The chemical problem at this site is how to cover a surface that is part grease and part charge. The target is a BMC domain-containing protein from Bacillota, and the site runs from a helix onto the neighbouring strands, with leucines, valines and a tyrosine interspersed among threonines and lysines. A binder has to shield the nonpolar parts from water without stranding the polar ones.

Target sequence: MKGTALGLIETVGLTAAVTALDAACKTADVTLVGYEKVIGAGKAVSVAIQVVGEVAAVQAAVNAGAAAGGRVGKVLAARVIPRPHEEVDQLIKKFEKNLKKEEKKEE

Starting binder: SYFSDEELAEEIKEAMERLDKWSETASENQKRTIKIMFEFLEDLIEDIEDEELREELKDLLQYYKDRFRRRFN

This is the structural model for those sequences.
Amino acid sequence: MKGTALGLIETVGLTAAVTALDAACKTADVTLVGYEKVIGAGKAVSVAIQVVGEVAAVQAAVNAGAAAGGRVGKVLAARVIPRPHEEVDQLIKKFEKNLKKEEKKEE
Amino acid sequence: SYFSDEELAEEIKEAMERLDKWSETASENQKRTIKIMFEFLEDLIEDIEDEELREELKDLLQYYKDRFRRRFN
Repeated sequence: MKGTALGLIETVGLTAAVTALDAACKTADVTLVGYEKVIGAGKAVSVAIQVVGEVAAVQAAVNAGAAAGGRVGKVLAARVIPRPHEEVDQLIKKFEKNLKKEEKKEE
Repeated sequence: SYFSDEELAEEIKEAMERLDKWSETASENQKRTIKIMFEFLEDLIEDIEDEELREELKDLLQYYKDRFRRRFN
């Protein structure tokens, strides 16, 4: 837990988000722990991805991901949050639990 | 809505292609991430209102998910 950070990259559209995630994961040892589609002021759909790892890894991943995403679309936000709140840790655990439910349904 | 069904479908198809390319070189650690992203695409496909287009995308997604599983078995 200590030394862990949360990285967030928010883009306009899905293509920039996937491009950012691909670059982030190839640059550093980070794990995807969340995604959202976020509707702005009724005009644009944005996609947020959330990754975790050691602070240095997350910093490198977010920097590379934002750069790559920005080359194919628009990056709205790129943030690194060291030592996320207890509530964020609970959200990460809930996200992993939901993934296991989806695997059972596919069987 | 901001994206039409057709625009969202194009975004989803491009994402499938990018994830498929990524899976060719993905590490074991990245395998889980790609699987999660295919599940995100499945959620987005449910937002397509046009039933015929939605079913087409579901079939295409299943094709890419099957390719992904074969690479890691």

The starting design is a 73-residue helical minibinder. Its helix 1 lies along the target helix running from L14 to K26, while its helix 2 reaches the strands around target Y35 and the target's C-terminal end. All the structures and binding effects here come from a structure prediction model, and none from a laboratory test. Mutations always refer to the binder, and each variant is built on, and compared with, the running best.

The D43S+R69I variant shows essentially unchanged predicted binding. Position 43, on helix 2, trades a glancing contact with target Y35 for one with target K37. On helix 3, isoleucine gives up the salt bridge that R69 makes to target E106, which suggests that this ion pair is worth little. The starting design remains the running best.

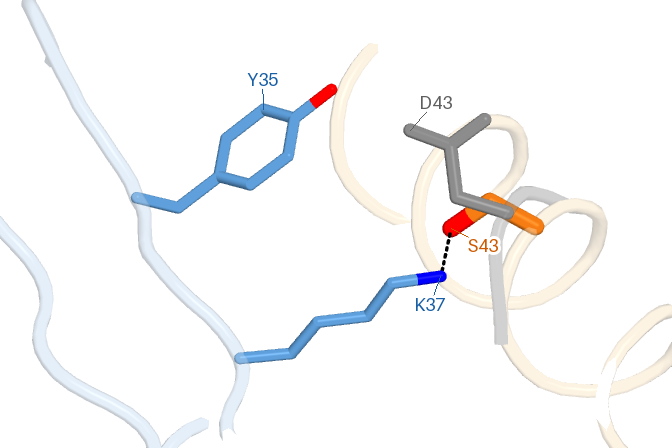
D43S beside target Y35 and K37, with the old side chain in gray, the new one in orange and target residues in blue. Throughout, dashed lines are the polar contacts of just the one model drawn; only those that persist from model to model count as bonds in the text.

In silico, Q30L+K35L should lower affinity for the target. Binder Q30, on helix 2, hydrogen-bonds to the backbone of target C25, and leucine can only rest against that residue. L35 also forfeits the lysine's salt bridge to target E103. Both mutations replace a polar interaction with a nonpolar side chain, and either could be responsible.

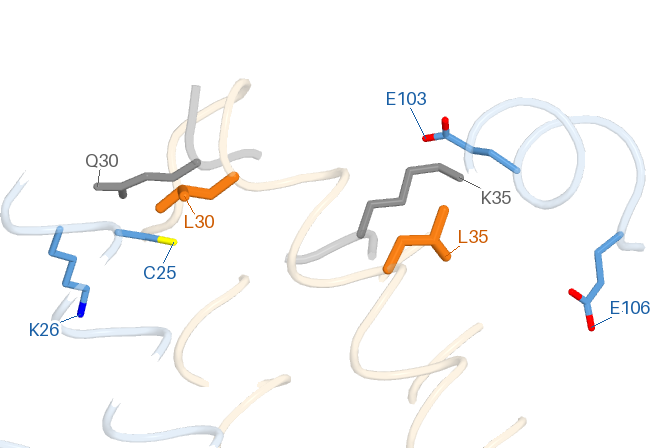
Q30L and K35L with target C25, K26, E103 and E106.

L19M+L41R raises a flag for a large predicted affinity loss. The model can no longer place the binder reliably, so there are no new contacts to read. Beforehand, binder L19 sits against target V18 and binder L41 against target L14. Putting a charge into that hydrophobic contact is a plausible cause, though the methionine cannot be cleared.

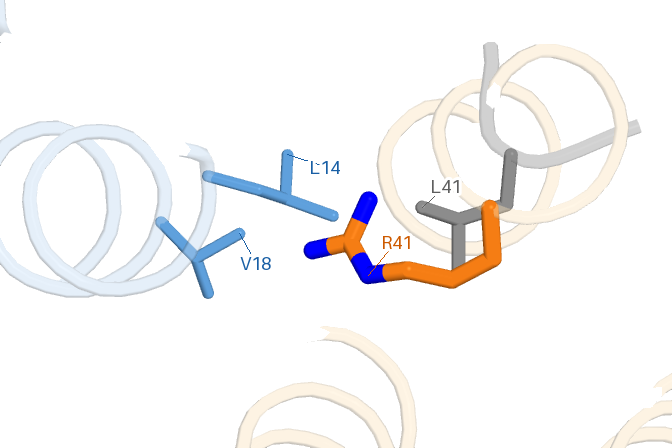
L41R with target L14 and V18.

For Y2L+T25W+E39N, the binding outlook is likely negative. Binder Y2, in the N-terminal loop, leans on target K43, whereas leucine only skims that part of the target. W25, on helix 1, finds no stable partner, and N39 removes a like-charge approach to target E106. Any benefit from that relief seems to be outweighed, perhaps by the lost tyrosine contact.

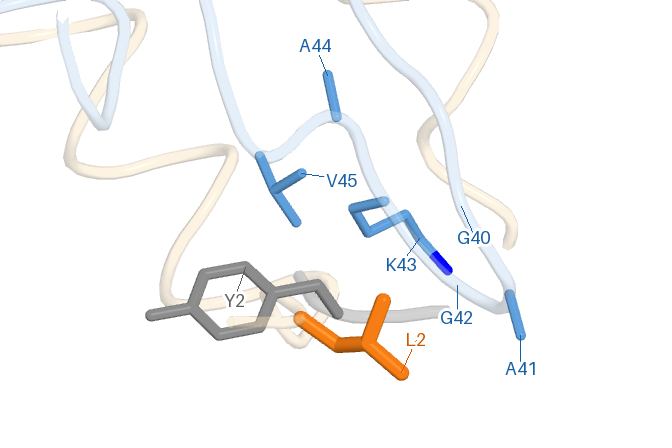
Y2L with the target stretch from G40 to V45.

With Y2D+E11T+Q30W, predicted affinity falls sharply, and no dependable binding mode emerges. Three contacting residues go at once: binder Y2, Q30 and E11. The last of these, on helix 1, hydrogen-bonds to target T15 and to the backbone of target L14 and T15. A helix's first turn has free NH groups that suit a carboxylate, and threonine may be a poor substitute, but the blame cannot be divided.

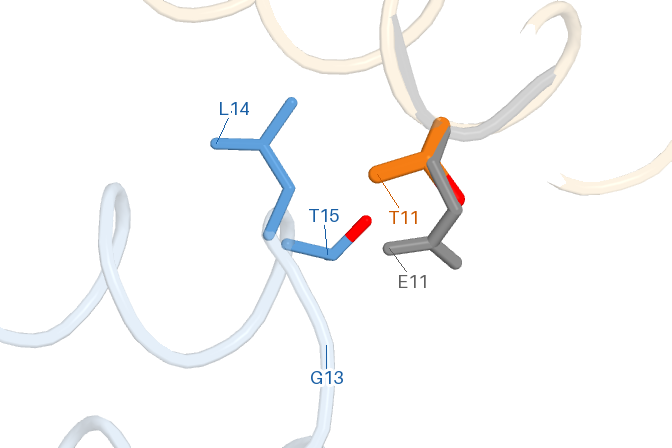
E11T, laid onto the earlier design's pose, with target G13, L14 and T15.

The model estimates that K35R+F40I does not appreciably change binding. Arginine keeps the salt bridge to target E103. In the middle of helix 2, binder F40 touches target L14, Y35 and V47, while isoleucine reaches only Y35. An aromatic ring seems dispensable here, although this variant offers no gain and is not kept.

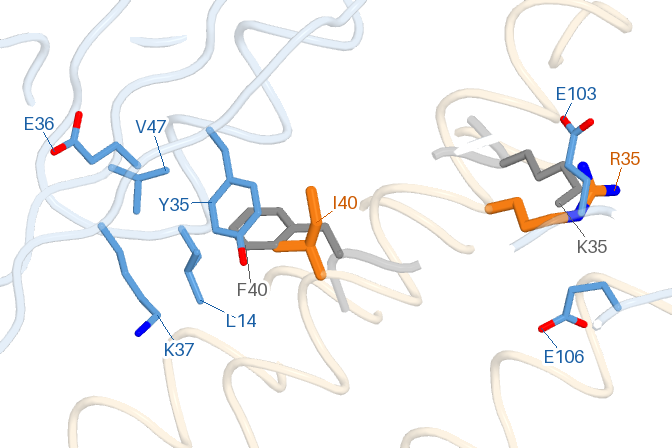
F40I and K35R with target L14, Y35, E36, K37, V47, E103 and E106.

The E14D+D43N variant shows better predicted binding. On helix 1, binder E14 merely lies against target T15, whereas the shorter aspartate forms a hydrogen bond with it. N43 removes a negative charge and brushes target K37 instead of Y35. The hydrogen bond is the more visible change, but the two mutations are not tested apart. Both go into the running best.

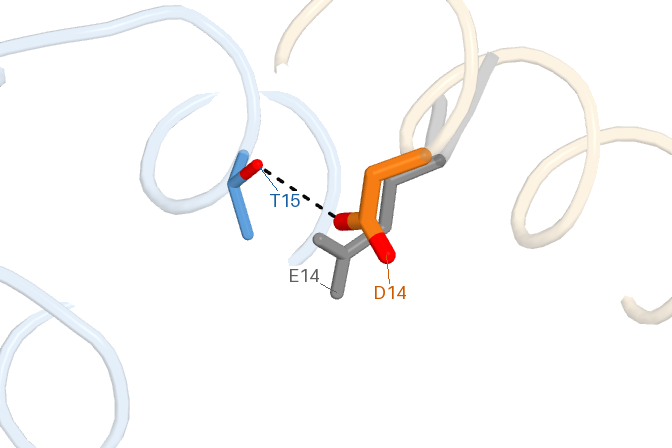
E14D beside target T15.

Y2N+W22F+E39D should, in silico, weaken binding. N2 loses the tyrosine's contact with target K43, and D39 has no lasting partner. On helix 1, F22 covers the same target residues as the tryptophan (L21, D22, C25 and K26) and adds a backbone hydrogen bond to K26. Since that patch stays covered, suspicion falls on the loop mutation, or on the accompanying loss of the hydrogen bond from binder D14 to target T15.

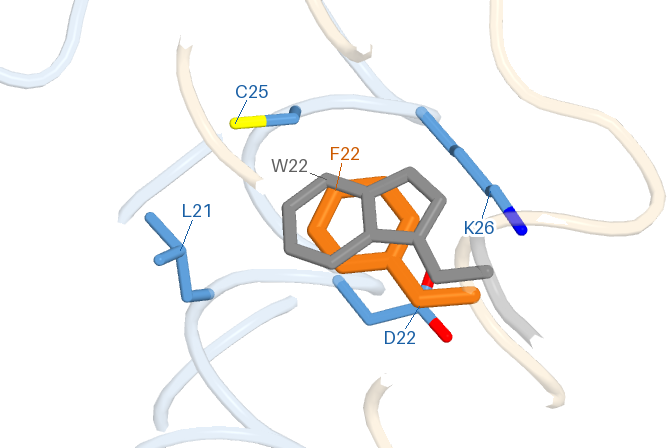
W22F with target L21, D22, C25 and K26.

The flag on S4D+E11D+W22F is a possible affinity gain. Binder D11 keeps the glutamate's hydrogen bonds at the start of the target helix and also nestles against target G13 and L14, as if the shorter side chain draws the helices together. F22 behaves as before, binder T25 gains a hydrogen bond to target K26, and position 4 stays out of contact.

All three mutations are carried forward. W22F has now appeared in both a loss and a gain, so its companions evidently matter. Binder D14 loses its hydrogen bond here too, making that a weaker explanation for the previous result.

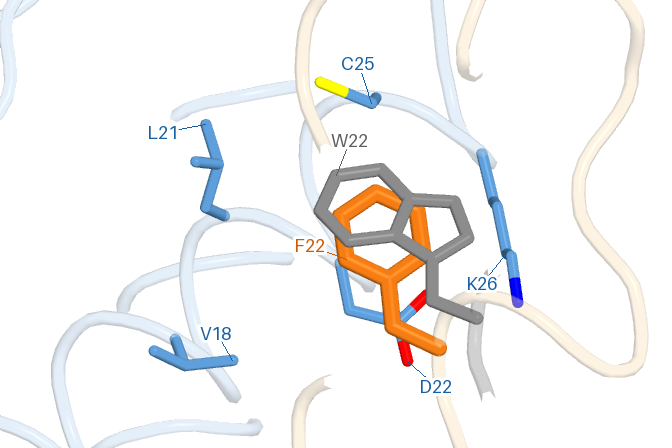
W22F with target V18, L21, D22, C25 and K26.

The outlook for I36M+N43E+L44V is likely positive for binding. All three sit on helix 2. Methionine keeps target L32, Y35 and F95, lets go of L99 and picks up V33, perhaps because a flexible chain can follow the strand. Binder E43 hydrogen-bonds to target Y35 where asparagine had no steady partner, and V44 retains target L14 while releasing K37. The set joins the running best, despite a lost salt bridge between binder R32 and target E96.

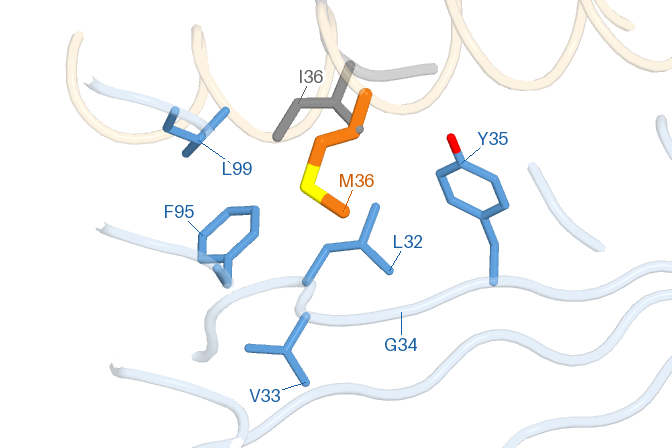
I36M with target L32, V33, G34, Y35, F95 and L99.

With I12M+A15I, computed affinity drops steeply and the model finds no convincing complex. Both positions are on helix 1, where binder I12 just grazes target L14, and binder A15 sits against L14 with a backbone hydrogen bond to target T15. My inference is that a branched side chain has no room at such a close approach, though I12M may contribute.

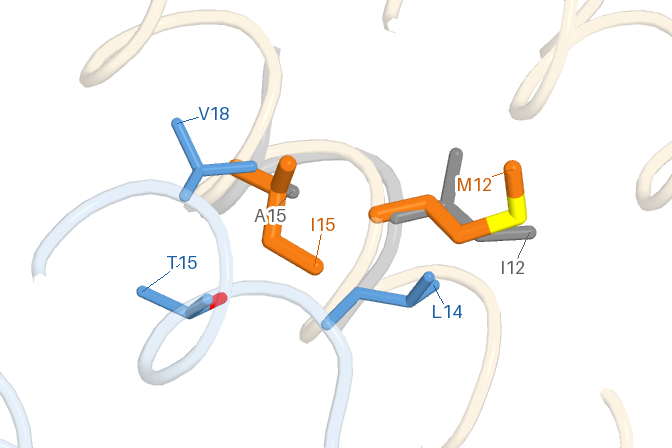
A15I and I12M, laid onto the earlier design's pose, with target L14, T15 and V18.

By the model's estimate, Y2M+R18L+F40Y greatly diminishes binding. Binder R18, on helix 1, lies across target V18 and T19, hydrogen-bonding to T19 and pairing with target D22. Leucine does none of this and contacts target T15 instead. Y40 keeps most of the phenylalanine's neighbours but brings a hydroxyl into largely nonpolar surroundings, and M2 settles on target A44. None of the three can be singled out.

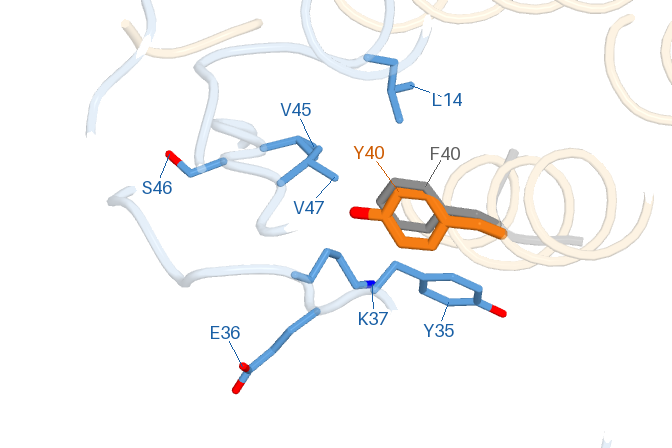
F40Y with target L14, Y35, E36, K37, V45, S46 and V47.

The F3K+D11E+K35N variant shows about the same predicted binding. Binder E11 holds a hydrogen bond to the backbone of target L14 but loses the aspartate's other contacts. K3 gives up a faint loop contact with target K43, and N35 drops a salt bridge, by now to target E106. These losses apparently cost little, and the running best stands.

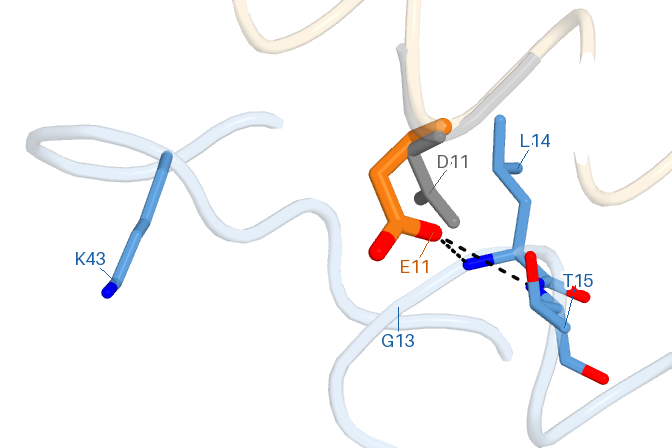
D11E with target G13, L14, T15 and K43.

In silico, D14Q+F22L+E43L should lower affinity substantially. Q14 still lies against target T15, but binder L22 touches only target D22, abandoning L21, C25 and K26. L43 cannot make the glutamate's hydrogen bond to target Y35. The likeliest reading is that position 22 needs a broad, flat ring, with the lost hydrogen bond possibly adding to the damage.

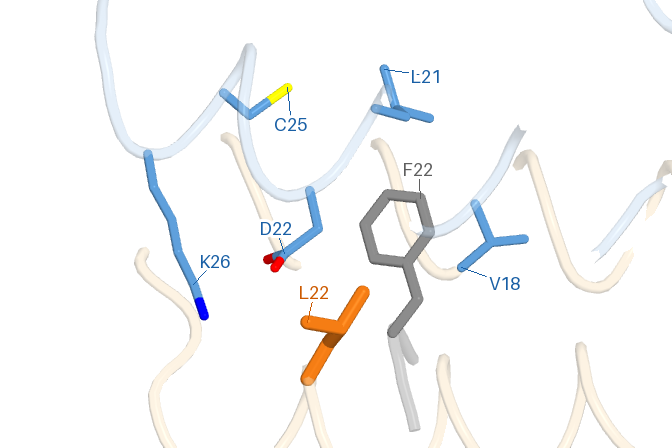
F22L with target V18, L21, D22, C25 and K26.

I12E+R18K is flagged for a probable large affinity loss, with no trustworthy placement of the binder. Lysine keeps the charge of binder R18 but lacks its geometry for bonding to target T19 and D22. I12E puts a carboxylate at a hydrophobic position near target L14, which could upset the interface or the binder's own fold.

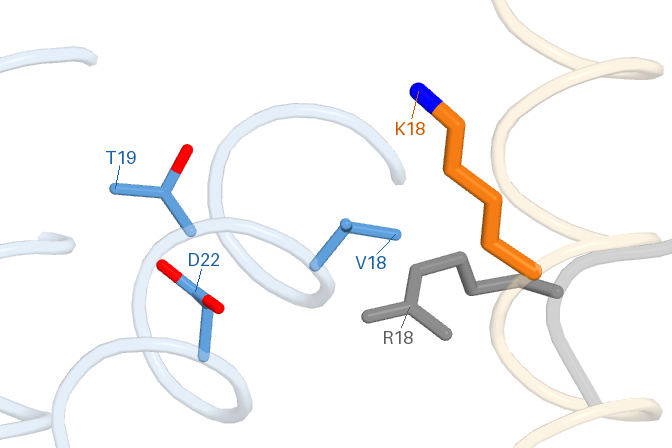
R18K with target V18, T19 and D22.

For Y2W+L19W+M36L, the predicted binding outlook is strongly negative. Binder W19 reaches target L21 as well as V18, but binder F22 loses L21 and binder R18 is displaced from target V18 and T19. L36 leaves the strand residues and touches only target L99, while W2 moves onto target I39. It looks as though the added bulk pushes the interface out of register, although the loss of the methionine may matter as much.

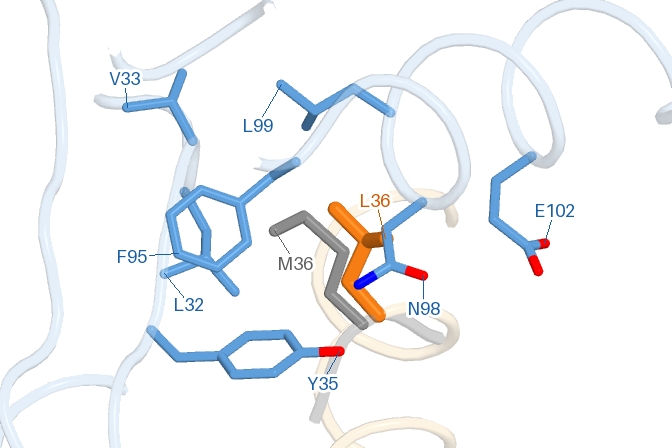
M36L with target L32, V33, Y35, F95, N98, L99 and E102.

With D11E+K35E+E39D, predicted affinity stays roughly where it was. Binder E11 again bonds to the target backbone, here at L14 and T15, so either acid seems workable. Reversing the charge at binder position 35 removes the salt bridge to target E106, while D39 ends a like-charge approach to target E102. Some compensation is possible, but K35 again looks expendable. Nothing is carried forward.

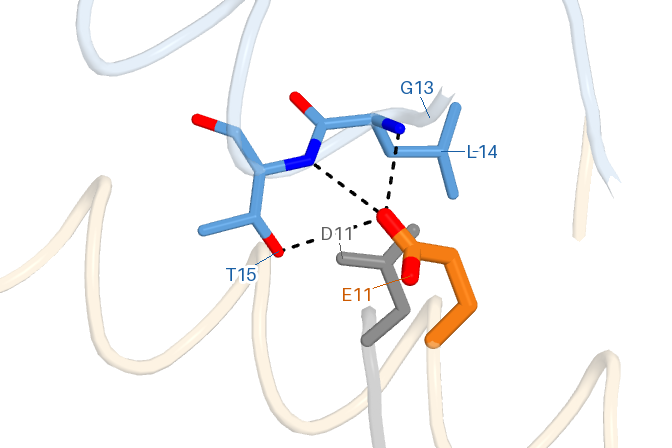
D11E with target G13, L14 and T15.

The model estimates that F40L+D47Y boosts binding. Binder L40 keeps target L14, Y35, K37 and V47, a wider reach than isoleucine managed in the earlier background. At the end of helix 2, binder Y47 exchanges the aspartate's salt bridge to target K37 for contact with target I39 and a backbone hydrogen bond to target K43. Binder D5 also pairs with K43. Extra nonpolar coverage plausibly explains the gain, and both mutations enter the running best.

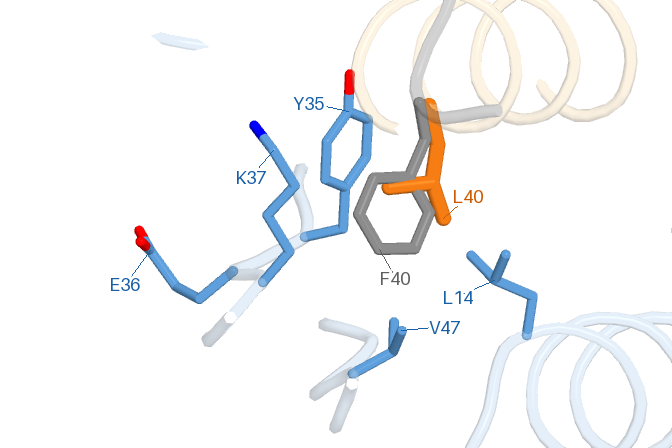
F40L with target L14, Y35, E36, K37 and V47.

The D14S+R18A+T33S variant shows no real change in predicted binding and is not adopted. Binder S14 hydrogen-bonds to target T15, and S33, on helix 2, loses target L21 but bonds to the backbone of target L32. A18 keeps only target V18. Unless the serines compensate, the arginine's polar contacts are not essential, so the earlier losses with R18L and R18K may owe more to their accompanying mutations.

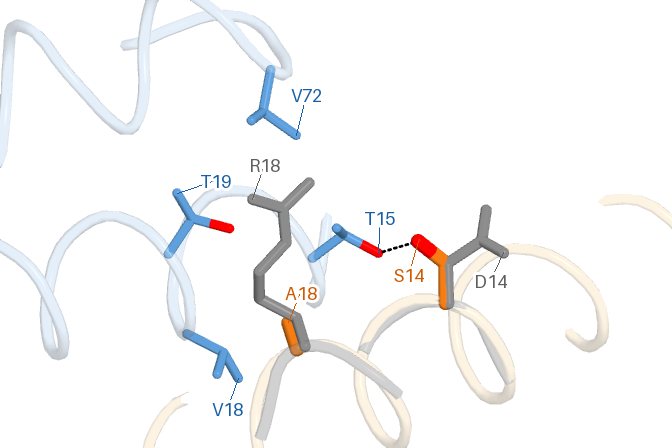
R18A and D14S with target T15, V18, T19 and V72.

The best design overall is therefore the one completed by F40L+D47Y. Relative to the start it carries S4D+E11D+E14D+W22F+I36M+F40L+D43E+L44V+D47Y, and it is predicted to bind far better, with a confidently modelled interface.

Final binder: SYFDDEELAEDIKDAMERLDKFSETASENQKRTIKMMFELLEEVIEYIEDEELREELKDLLQYYKDRFRRRFN

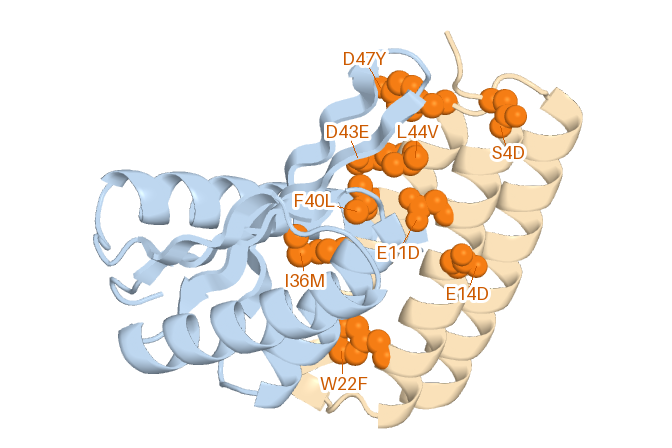
The final complex, with the target in pale blue, the binder in pale orange and the side chains that differ from the start as orange spheres.

So what does this target want? Bearing in mind that mutations were always tested in groups, the predictions favor a hydrophobic centre over target L14, V18, L21, L32 and Y35. The binder supplies it with a small A15, aliphatic L19, L40, L41 and V44, and flexible M36 and M37. Aromatic rings suit the two ends: binder position 22 over target L21 to K26, and position 47 against target I39.

Around that centre, the predictions favor well-placed hydrogen bonds: an acid at binder position 11 for the start of the target helix, a short polar residue at 14 for target T15, Q30 for the backbone of target C25, and E43 for target Y35. Salt bridges from binder positions 35 and 69 to the target's acidic tail appear optional, as does R18.

The changes to avoid are those seen in predicted losses: extra bulk at binder positions 15 and 19, charge at 12 or 41, tyrosine at 40, leucine at 22 or 36, and nonpolar replacements for Q30 or E43. Every variant replacing binder Y2 also scores worse, so it is safest left alone, although its sparse contacts do not explain why.